# Redesigning a minibinder against a cyanobacterial DUF309 protein

The binder covered a helical surface of a DUF309 domain-containing protein from Cyanobacteriota, where aromatic and aliphatic side chains lay among acidic and basic ones. Its 64 residues met this surface through helices 1 and 3.

Target sequence: MDENIGLDLGIEQFNRQDFYACHDTLEAVWLEANPMEKNFYQGILQIAVAHYHLSNHNWRGAVTLLGEGIRRLRNFRPHHRGVDIENLFQTSALLLQDLQAIAPEKLPQWLDQASKEQLAPQIKVESK

Starting binder sequence: MSLDDELAELLRRLKRGEVSPDEAYAEFARIARDHADSGIDEEEYREILRDYFMNIQFFIEANR

The two are predicted to dock like this:
């Protein structure tokens, strides 16, 4: 898949909370990316996987993939390929912190009270 | 064929339904063993295996 088209599509899928599709699209890009770019795509797709897990009440999956994705995105801040990585990094880190502060069995109740921003995260893209 | 190339092809075959989950895990282990002595940097070896294993495992779990 063309790298620019795949990135744009993956972001659109993420922003409409189609986290499985986002993962699948960005994974296809990741498979063919050069070594310098692989961590960028893997980091974003891991954040998508974390949100997929969160929506399925899988606390451990959500926490694990948030941590992995945050680690991979750290070096692409503040912006990379027109994507606001600083915002994605910071919002993901705050979500991870919130999830780590609850008992895993309380996740369904926590999700009932979660904000729209936490459940419908948005990847910001720079205007040109 | 590099470690990355072999694991990428394994994941593609899994996504196309050309291997079963059990076959995918067995092939992952075989490819990892075959490359353990290849002279690849140890940190690079472990990171490649980690990424592909996590992605293979997620695909299998999500499509069970």
């Amino acid at each position: 898949m063309d790298e620019n088209i795949g990135l744009d599509l993956g972001i659109e899928q993420f922003n409409r909370q189609d986290f499985y599709a986002c993962h699948d699209t960005l994974e296809a890009v990741w498979l063919e990316a050069n070594p310098m770019e692989k961590n960028f795509y893997q980091g974003i797709l891991q954040i998508a996987v974390a949100h997929y897990h969160l929506s399925n009440h899988n606390w451990r999956g959500a926490v694990t993939l948030l941590g992995e994705g945050i680690r991979r995105l750290r070096n692409f801040r503040p912006h990379h390929r027109g994507v606001d990585i600083e915002n994605l990094f910071q919002t993901s880190a705050l979500l991870l912190q919130d999830l780590q502060a609850i008992a895993p069995e309380k996740l369904p109740q926590w999700l009932d009270q979660a904000s729209k921003e936490q459940l419908a995260p948005q990847i910001k893209v720079e205007s040109k | 064929m590099s470690l990355d190339d072999e694991l990428a092809e394994l994941l593609r075959r899994l996504k196309r339904g050309e291997v079963s989950p059990d076959e995918a895990y067995a092939e992952f282990a075989r490819i990892a063993r075959d490359h353990a002595d290849s002279g690849i940097d140890e940190e690079e070896y472990r990171e490649i295996l980690r990424d592909y294993f996590m992605n293979i495992q997620f695909f299998i779990e999500a499509n069970r």

All structures and outcomes here were computed, not measured. Each candidate was made from the best design so far, called the parent, and compared with it. The changes were always in the binder.

## Tryptophan in place of Asp4, asparagine in place of Arg50

Asp4, in helix 1, formed a salt bridge with target Lys38. Arg50, in helix 3, formed one with target Glu68, although it also lay near the like-charged target Arg71. The predicted affinity of this candidate came out far behind the parent's.

Trp4 packed against target Lys38, while Asn50 found no lasting partner. Giving up both charge pairs probably cost more than the packing returned, though their shares could not be separated. The starting design remained the parent.

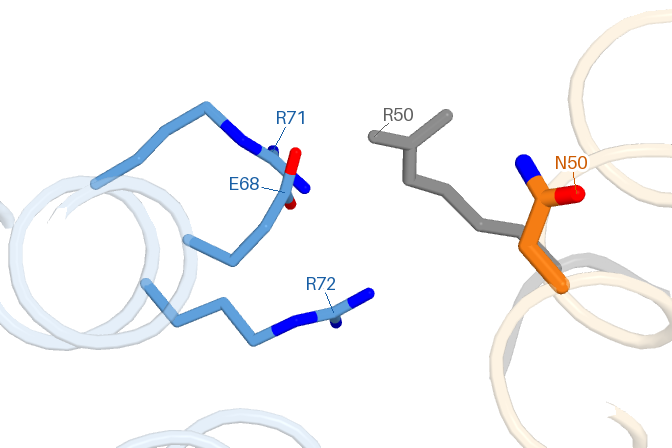
Asparagine in place of Arg50 near target Glu68, Arg71 and Arg72, with the old side chain gray, the new one orange and target residues blue. Throughout, dashed lines are the polar contacts of just the one model drawn; only those that persist from model to model count as bonds in the text.

## Isoleucine in place of Leu11, phenylalanine in place of Arg12

In helix 1, Leu11 packed against target Glu27 and Leu31, and Arg12 grazed target Leu31 and Glu32. With these changes, the binder was predicted to bind much worse.

Both new residues rested on target Leu31, but position 11 no longer reached target Glu27. Binder Asn55 also lost its hydrogen bond to that glutamate, suggesting that the disturbance had spread to helix 3. Neither change was kept.

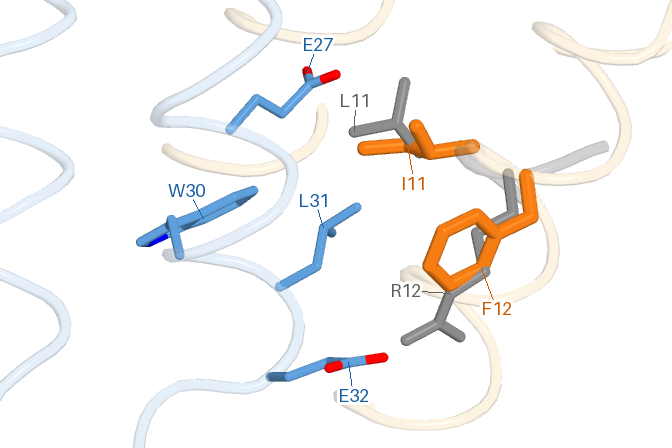
Isoleucine in place of Leu11 and phenylalanine in place of Arg12, with target Glu27, Trp30, Leu31 and Glu32.

## Serine in place of Ala8, lysine in place of Glu61

Both original residues were peripheral, Ala8 brushing target Leu31 and Glu61 brushing target His53. One would expect this candidate, from its model, to bind far more weakly than the parent.

Ser8 still only brushed the leucine, and Lys61 made no stable contact. These local differences explained little, although binder Asn55 again lost its hydrogen bond to target Glu27. The parent was retained.

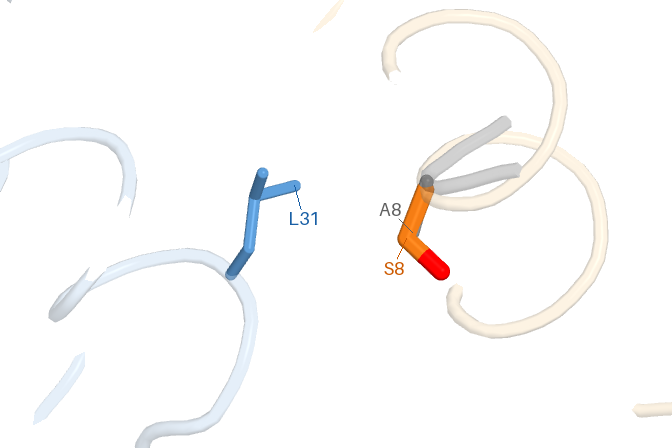
Serine in place of Ala8 beside target Leu31.

## Phenylalanine in place of Lys15, leucine in place of Phe58

Lys15, in helix 1, formed salt bridges with target Asp24 and Glu27. Phe58, in helix 3, nestled among target Tyr20, His23, Val49, Tyr52 and His53. Our model estimated that the changes greatly diminished binding.

No reliable bound arrangement emerged. Removing a positive charge from an acidic patch and a flat ring from a largely aromatic pocket could each have been responsible. Both changes were discarded.

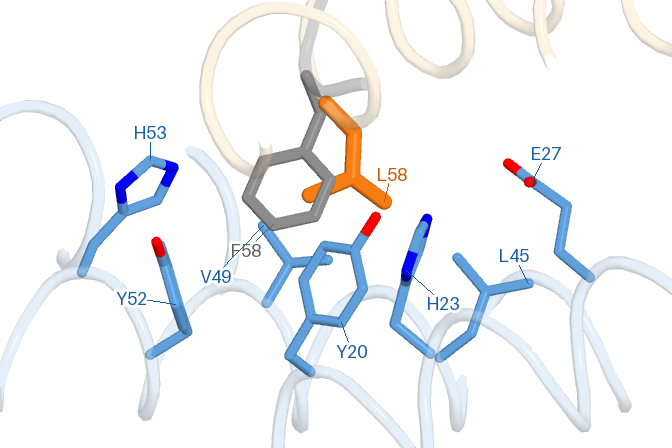
Leucine in place of Phe58, overlaid on the parent's pose, with target Tyr20, His23, Val49, Tyr52 and His53.

## Lysine in place of Met54, glutamine in place of Glu61

Met54, in helix 3, lay against target Leu65 and Glu68, while Glu61 made only glancing contact with target His53. The candidate's computed affinity fell far behind the parent's.

The model could not place it on the target with confidence. Burying a charged amine beside a leucine would be costly, which made Lys54 a plausible but unproven cause. The parent stood.

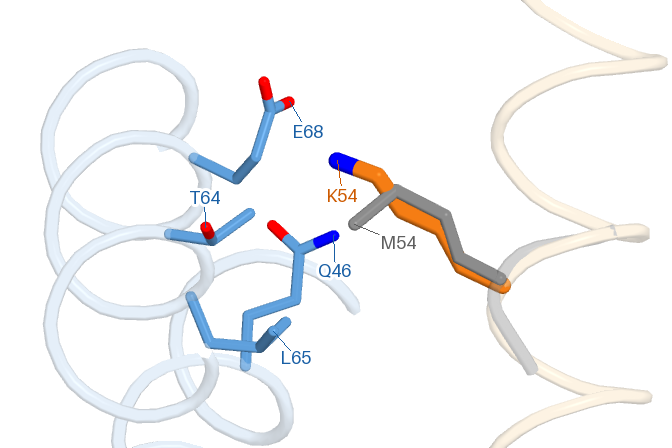
Lysine in place of Met54, overlaid on the parent's pose, with target Gln46, Thr64, Leu65 and Glu68.

## Threonine in place of Asp51, arginine in place of Asn55

Asp51 packed against target Trp30 and Gln42 and paired with target Arg72. One helical turn along, Asn55 hydrogen-bonded to target Glu27 and Gln42 and rested on target Trp30. If both changes were made, the prediction ran, the binder would bind much worse.

The position of the binder was again uncertain. Threonine could not supply the salt bridge, and arginine may have been too long for the space asparagine had occupied. Neither was carried forward.

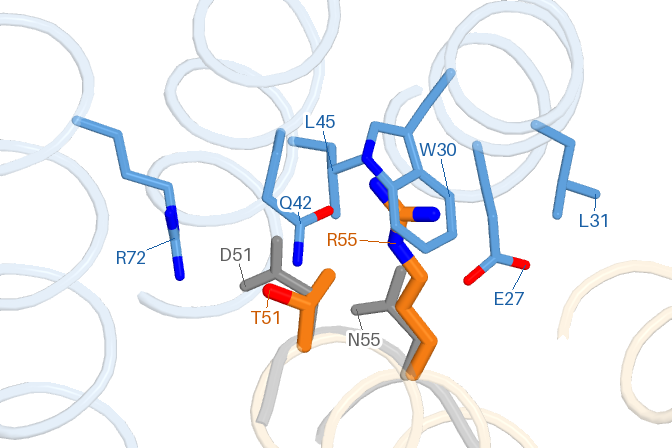
Threonine in place of Asp51 and arginine in place of Asn55, overlaid on the parent's pose, with target Glu27, Trp30, Gln42 and Arg72.

## Tryptophan in place of Phe59

Phe59, in helix 3, made only light contact with target Tyr20. This candidate would be expected to bind more weakly than the parent.

The larger ring gained no further hold on that tyrosine, and binder Asn55 lost both its hydrogen bond and its packing with target Glu27. The added bulk may have nudged the helix out of position. Phenylalanine was retained.

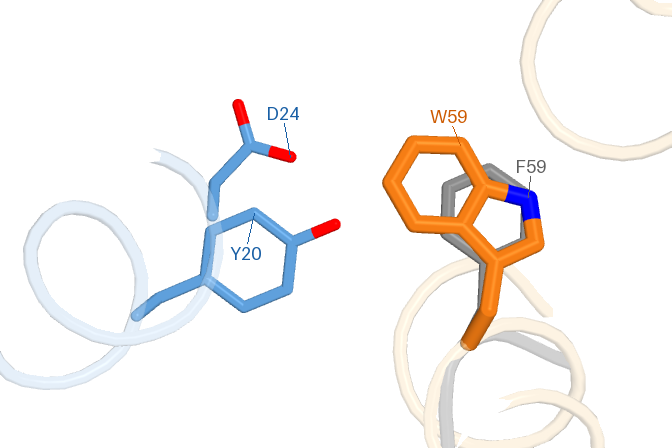
Tryptophan in place of Phe59 near target Tyr20 and Asp24.

## Histidine in place of Asn55

Asn55 combined hydrogen bonds to target Glu27 and Gln42 with packing against target Glu27 and Trp30. Our model estimated that histidine here boosted binding.

His55 preserved those interactions and also reached target Leu45. Its imidazole ring can donate and accept hydrogen bonds, as an amide does, while offering a broader packing surface. That apparently outweighed the loss of contact between binder Met54 and target Glu68, and between binder Ala62 and target Tyr52. This candidate became the parent.

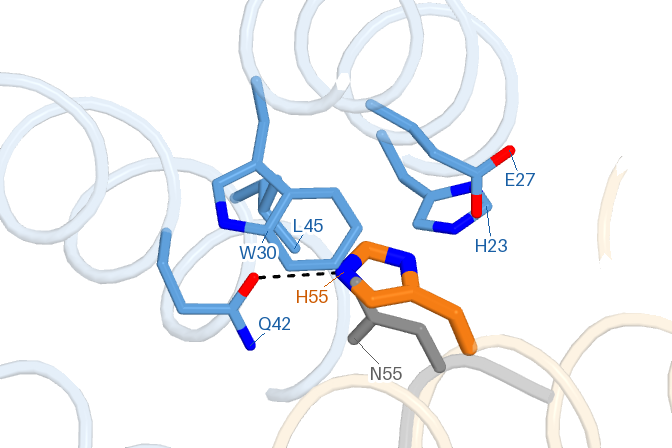
Histidine in place of Asn55 among target His23, Glu27, Trp30, Gln42 and Leu45.

## Isoleucine in place of Tyr52

The binder's Tyr52, in helix 3, packed against target Trp30 and Leu31. The modelled affinity of the isoleucine candidate came out far behind the parent's.

No dependable complex was obtained. This change came alone, so the loss belonged to position 52, where a branched aliphatic group probably could not reproduce a flat ring's fit against tryptophan. Tyrosine stayed.

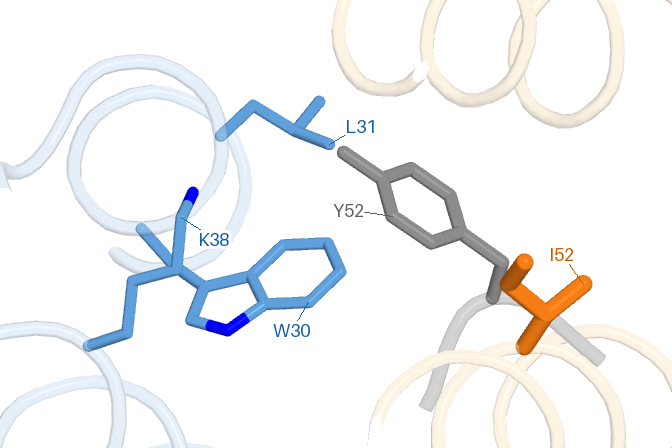
Isoleucine in place of binder Tyr52, with target Trp30, Leu31 and Lys38.

## Tyrosine in place of Leu11, isoleucine in place of Arg12

Leu11 still lay against target Glu27 and Leu31, and in the current parent Arg12 formed a salt bridge with target Glu32. With both replaced, the binder was predicted to bind worse.

Tyr11 kept the packing and added a hydrogen bond to target Glu27, but Ile12 had no persistent contact. Binder Lys15 also lost its bridge to target Asp24, and binder Tyr52 left target Leu31. The new bond seemingly could not repay such losses, and the parent was kept.

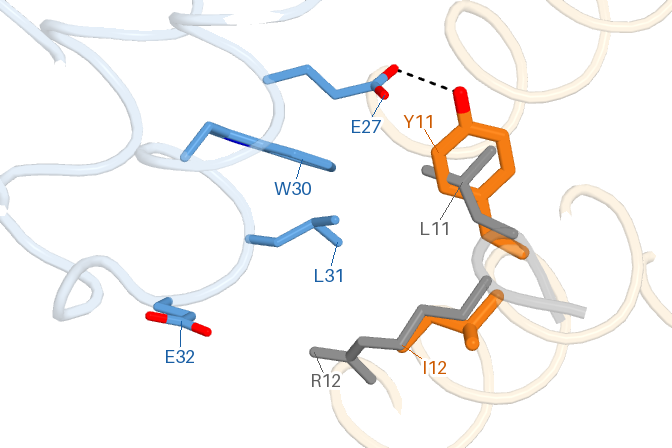
Tyrosine in place of Leu11 and isoleucine in place of Arg12, with target Glu27, Trp30, Leu31 and Glu32.

## Lysine in place of Leu11, histidine in place of Arg12

These changes again replaced the leucine on target Glu27 and Leu31 and the arginine paired with target Glu32. One would expect the modelled candidate to bind far more weakly than the parent.

Lys11 formed a salt bridge with target Glu27 but no longer packed on target Leu31, which His12 only skimmed. Binder Lys15 and His55 both lost their bonds to that glutamate, so the new lysine may simply have displaced its existing partners. The changes were dropped.

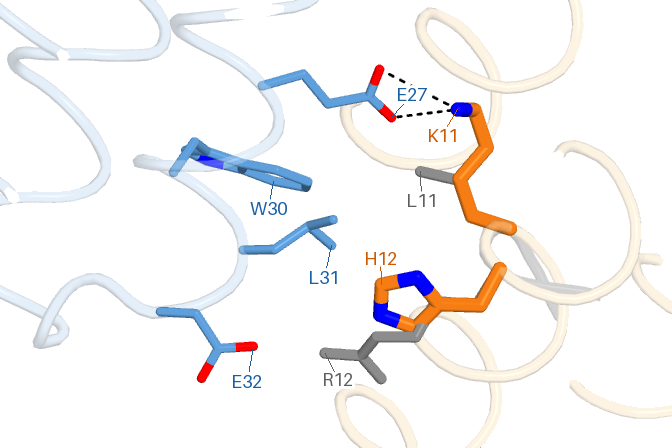
Lysine in place of Leu11 and histidine in place of Arg12, with target Glu27, Trp30, Leu31 and Glu32.

## Threonine in place of Ser20

Ser20 sat in a binder loop without sustained contact with the target. Our model estimated that threonine left binding essentially unchanged.

Thr20 likewise stayed clear of the interface, where its extra methyl group presumably had nothing to act on. The parent kept its serine.

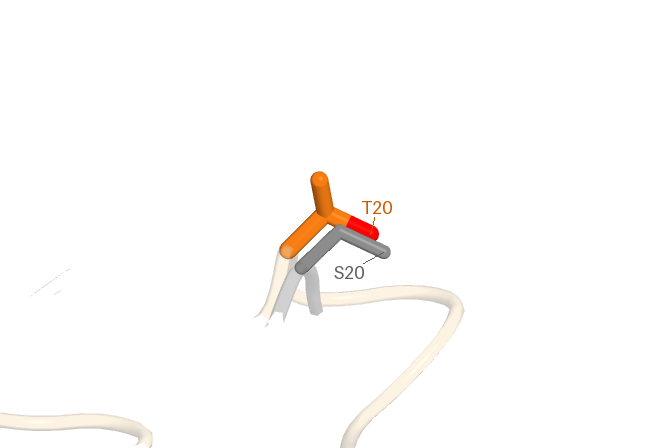
Threonine in place of Ser20, with no target residue close enough to be drawn.

## Glycine in place of Ala8, tryptophan in place of Met54

Ala8 grazed target Leu31, and Met54 now packed only against target Leu65. The predicted affinity of this candidate came out ahead of the parent's.

Gly8 remained peripheral, whereas Trp54 spread across target His23, Leu45, Gln46, Val49 and Leu65. The indole appeared to fill a largely nonpolar hollow that methionine had only partly occupied, although neither change was tested alone. The gain came despite binder Glu47 losing its salt bridge to target Arg72 and binder Phe58 leaving target His53. Both changes passed into the new parent.

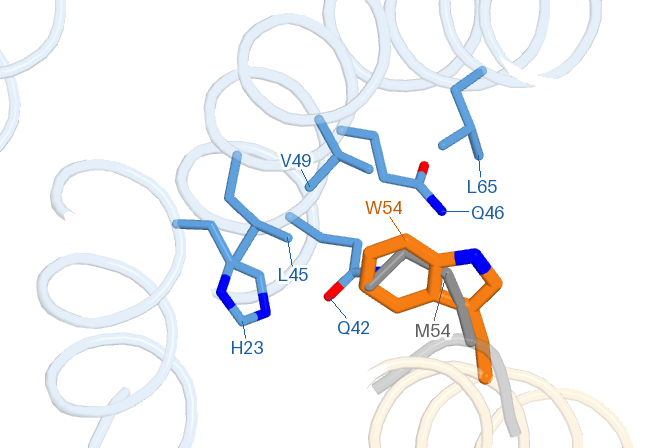
Tryptophan in place of Met54 among target His23, Gln42, Leu45, Gln46, Val49 and Leu65.

## Histidine in place of Tyr52, phenylalanine in place of Trp54

Binder Tyr52 covered target Trp30 and Leu31, while Trp54 occupied the hollow between target His23 and Leu65. With these changes, the binder was predicted to bind about equally well.

His52 held on to target Trp30 alone, and Phe54 kept the tryptophan's contacts except with target His23. Binder Glu47 gained a hydrogen bond to target Asn39, perhaps offsetting the losses. The contrast with isoleucine suggested that a ring mattered at position 52. With no clear gain, the parent remained.

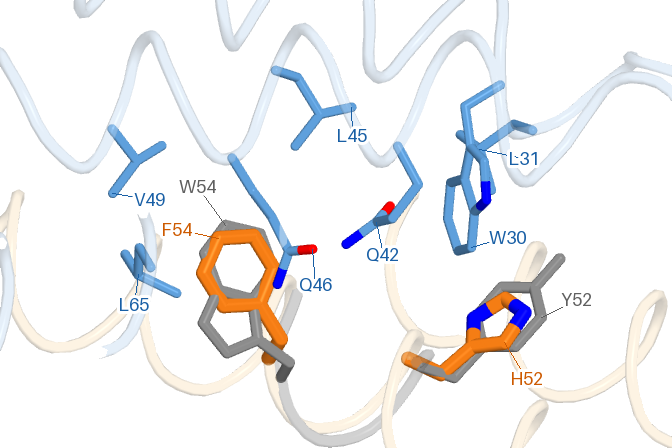
Histidine in place of Tyr52 and phenylalanine in place of Trp54, with target Trp30, Leu31, Leu45, Gln46, Val49 and Leu65.

## Methionine in place of His55

His55 hydrogen-bonded to target Glu27 and Gln42 and packed against both, as well as target Trp30 and Leu45. The methionine candidate would be expected to bind far more weakly than the parent.

Met55 touched the same residues but made neither hydrogen bond. Binder Trp54 also slipped from target His23 and Gln46, and binder Asp4 lost its bridge to target Lys38. Filling this space was apparently insufficient without satisfying its polar groups. Histidine was retained.

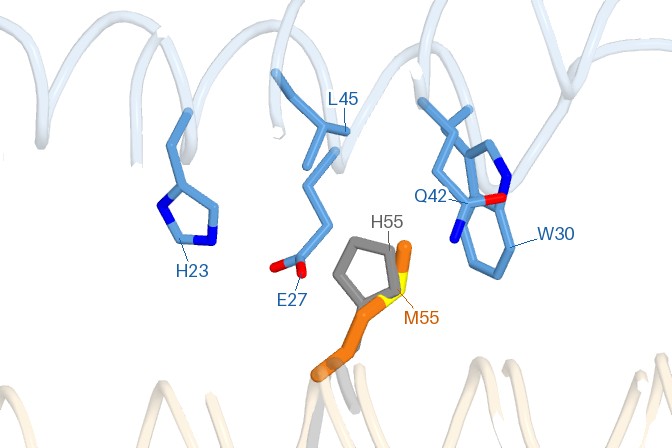
Methionine in place of His55 among target His23, Glu27, Trp30, Gln42 and Leu45.

## Arginine in place of Asp51, lysine in place of Phe58

Asp51 rested on target Trp30 and paired with target Arg72, and Phe58 packed among target Tyr20, His23, Val49 and Tyr52. Our model estimated that the changes sharply diminished binding.

It found no convincing way to seat the binder. Arg51 would have faced a like charge, and Lys58 would have carried a charge into a largely aromatic pocket, so either could have been the cause. Neither was kept.

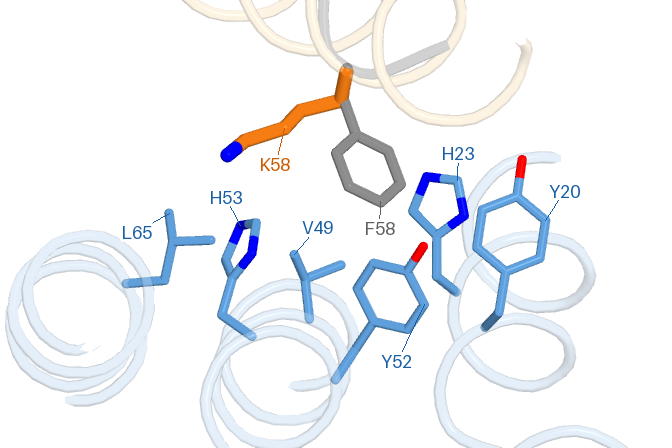
Lysine in place of Phe58, overlaid on the parent's pose, with target Tyr20, His23, Val49, Tyr52, His53 and Leu65.

## Histidine in place of Lys15, glycine in place of Ala62

Lys15 bridged target Asp24 and Glu27, and Ala62, near the end of helix 3, packed against target Tyr20. The candidate's computed affinity came out behind the parent's.

His15, shorter and usually uncharged, only brushed the glutamate, and Gly62 scarcely reached the tyrosine. Binder Leu11 also lost contact with target Glu27, and binder Phe58 with target Tyr52. Both changes probably loosened the interface, and the parent stood.

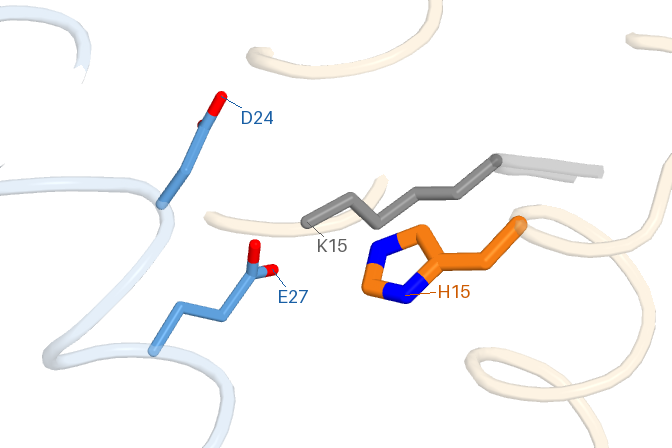
Histidine in place of Lys15 beside target Asp24 and Glu27.

## Alanine in place of Leu49, phenylalanine in place of Trp54

Leu49, in helix 3, had no regular contact with the target, while Trp54 touched target His23, Leu45, Gln46, Val49 and Leu65. If these changes were made, the model indicated, the binder would bind worse.

Ala49 stayed off the target, and Phe54 again lacked the contact with target His23. Phenylalanine had been tolerated alongside His52, so it could not simply be blamed; shortening Leu49 may have weakened the binder's own packing. The parent was retained.

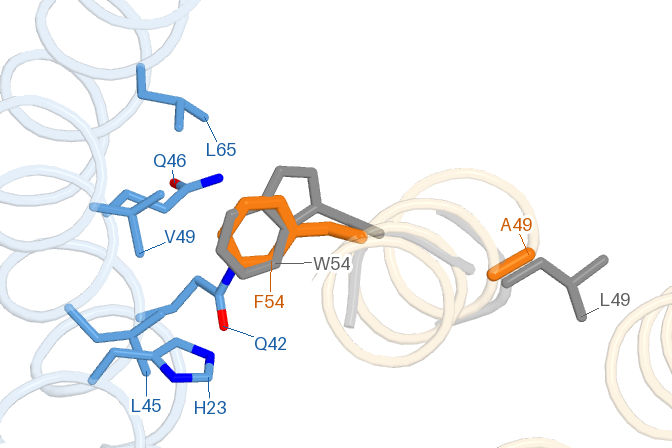
Alanine in place of Leu49 and phenylalanine in place of Trp54, with target His23, Leu45, Gln46, Val49 and Leu65.

## The resulting design and what the target favored

The best design carried glycine in place of Ala8, tryptophan in place of Met54 and histidine in place of Asn55. It was predicted to bind far better than the starting design, with a confidently modelled interface.

Final binder sequence: MSLDDELGELLRRLKRGEVSPDEAYAEFARIARDHADSGIDEEEYREILRDYFWHIQFFIEANR

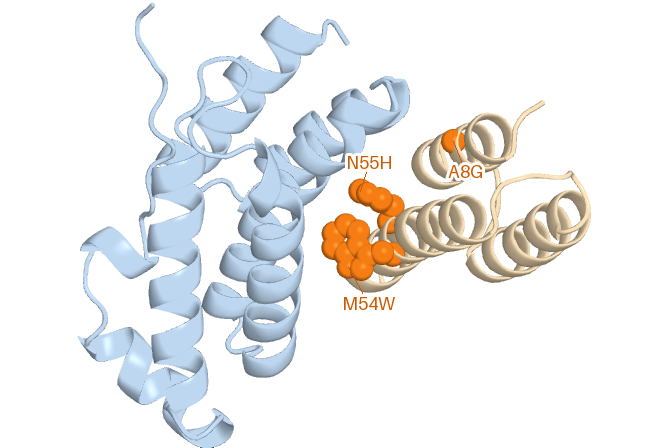
The whole final complex, with the target pale blue, the binder pale orange and the side chains that differ from the start as orange spheres.

The predictions favored an interface centered on binder helix 3. The clearest evidence came from single changes: position 55 suited a compact ring able to hydrogen-bond with target Glu27 and Gln42, and position 52 appeared to need an aromatic ring against target Trp30. Paired changes pointed to a large aromatic at 54, in the hollow lined by target Leu45, Val49 and Leu65, and to keeping phenylalanine at 58, among target Tyr20, His23, Val49 and Tyr52.

Around this center, the predictions favored keeping the binder's Leu11 on target Leu31, Ala62 on target Tyr20, and its complementary charges: Asp4 with target Lys38, Arg12 with target Glu32, Lys15 with target Asp24 and Glu27, and Asp51 with target Arg72. These were only tested in pairs of changes, so their individual worth remained uncertain. The predictions argued against positive charges at 54 or 58, extra bulk at 59, a nonpolar residue at 55, and any new contact made at the expense of the existing bonds to target Glu27.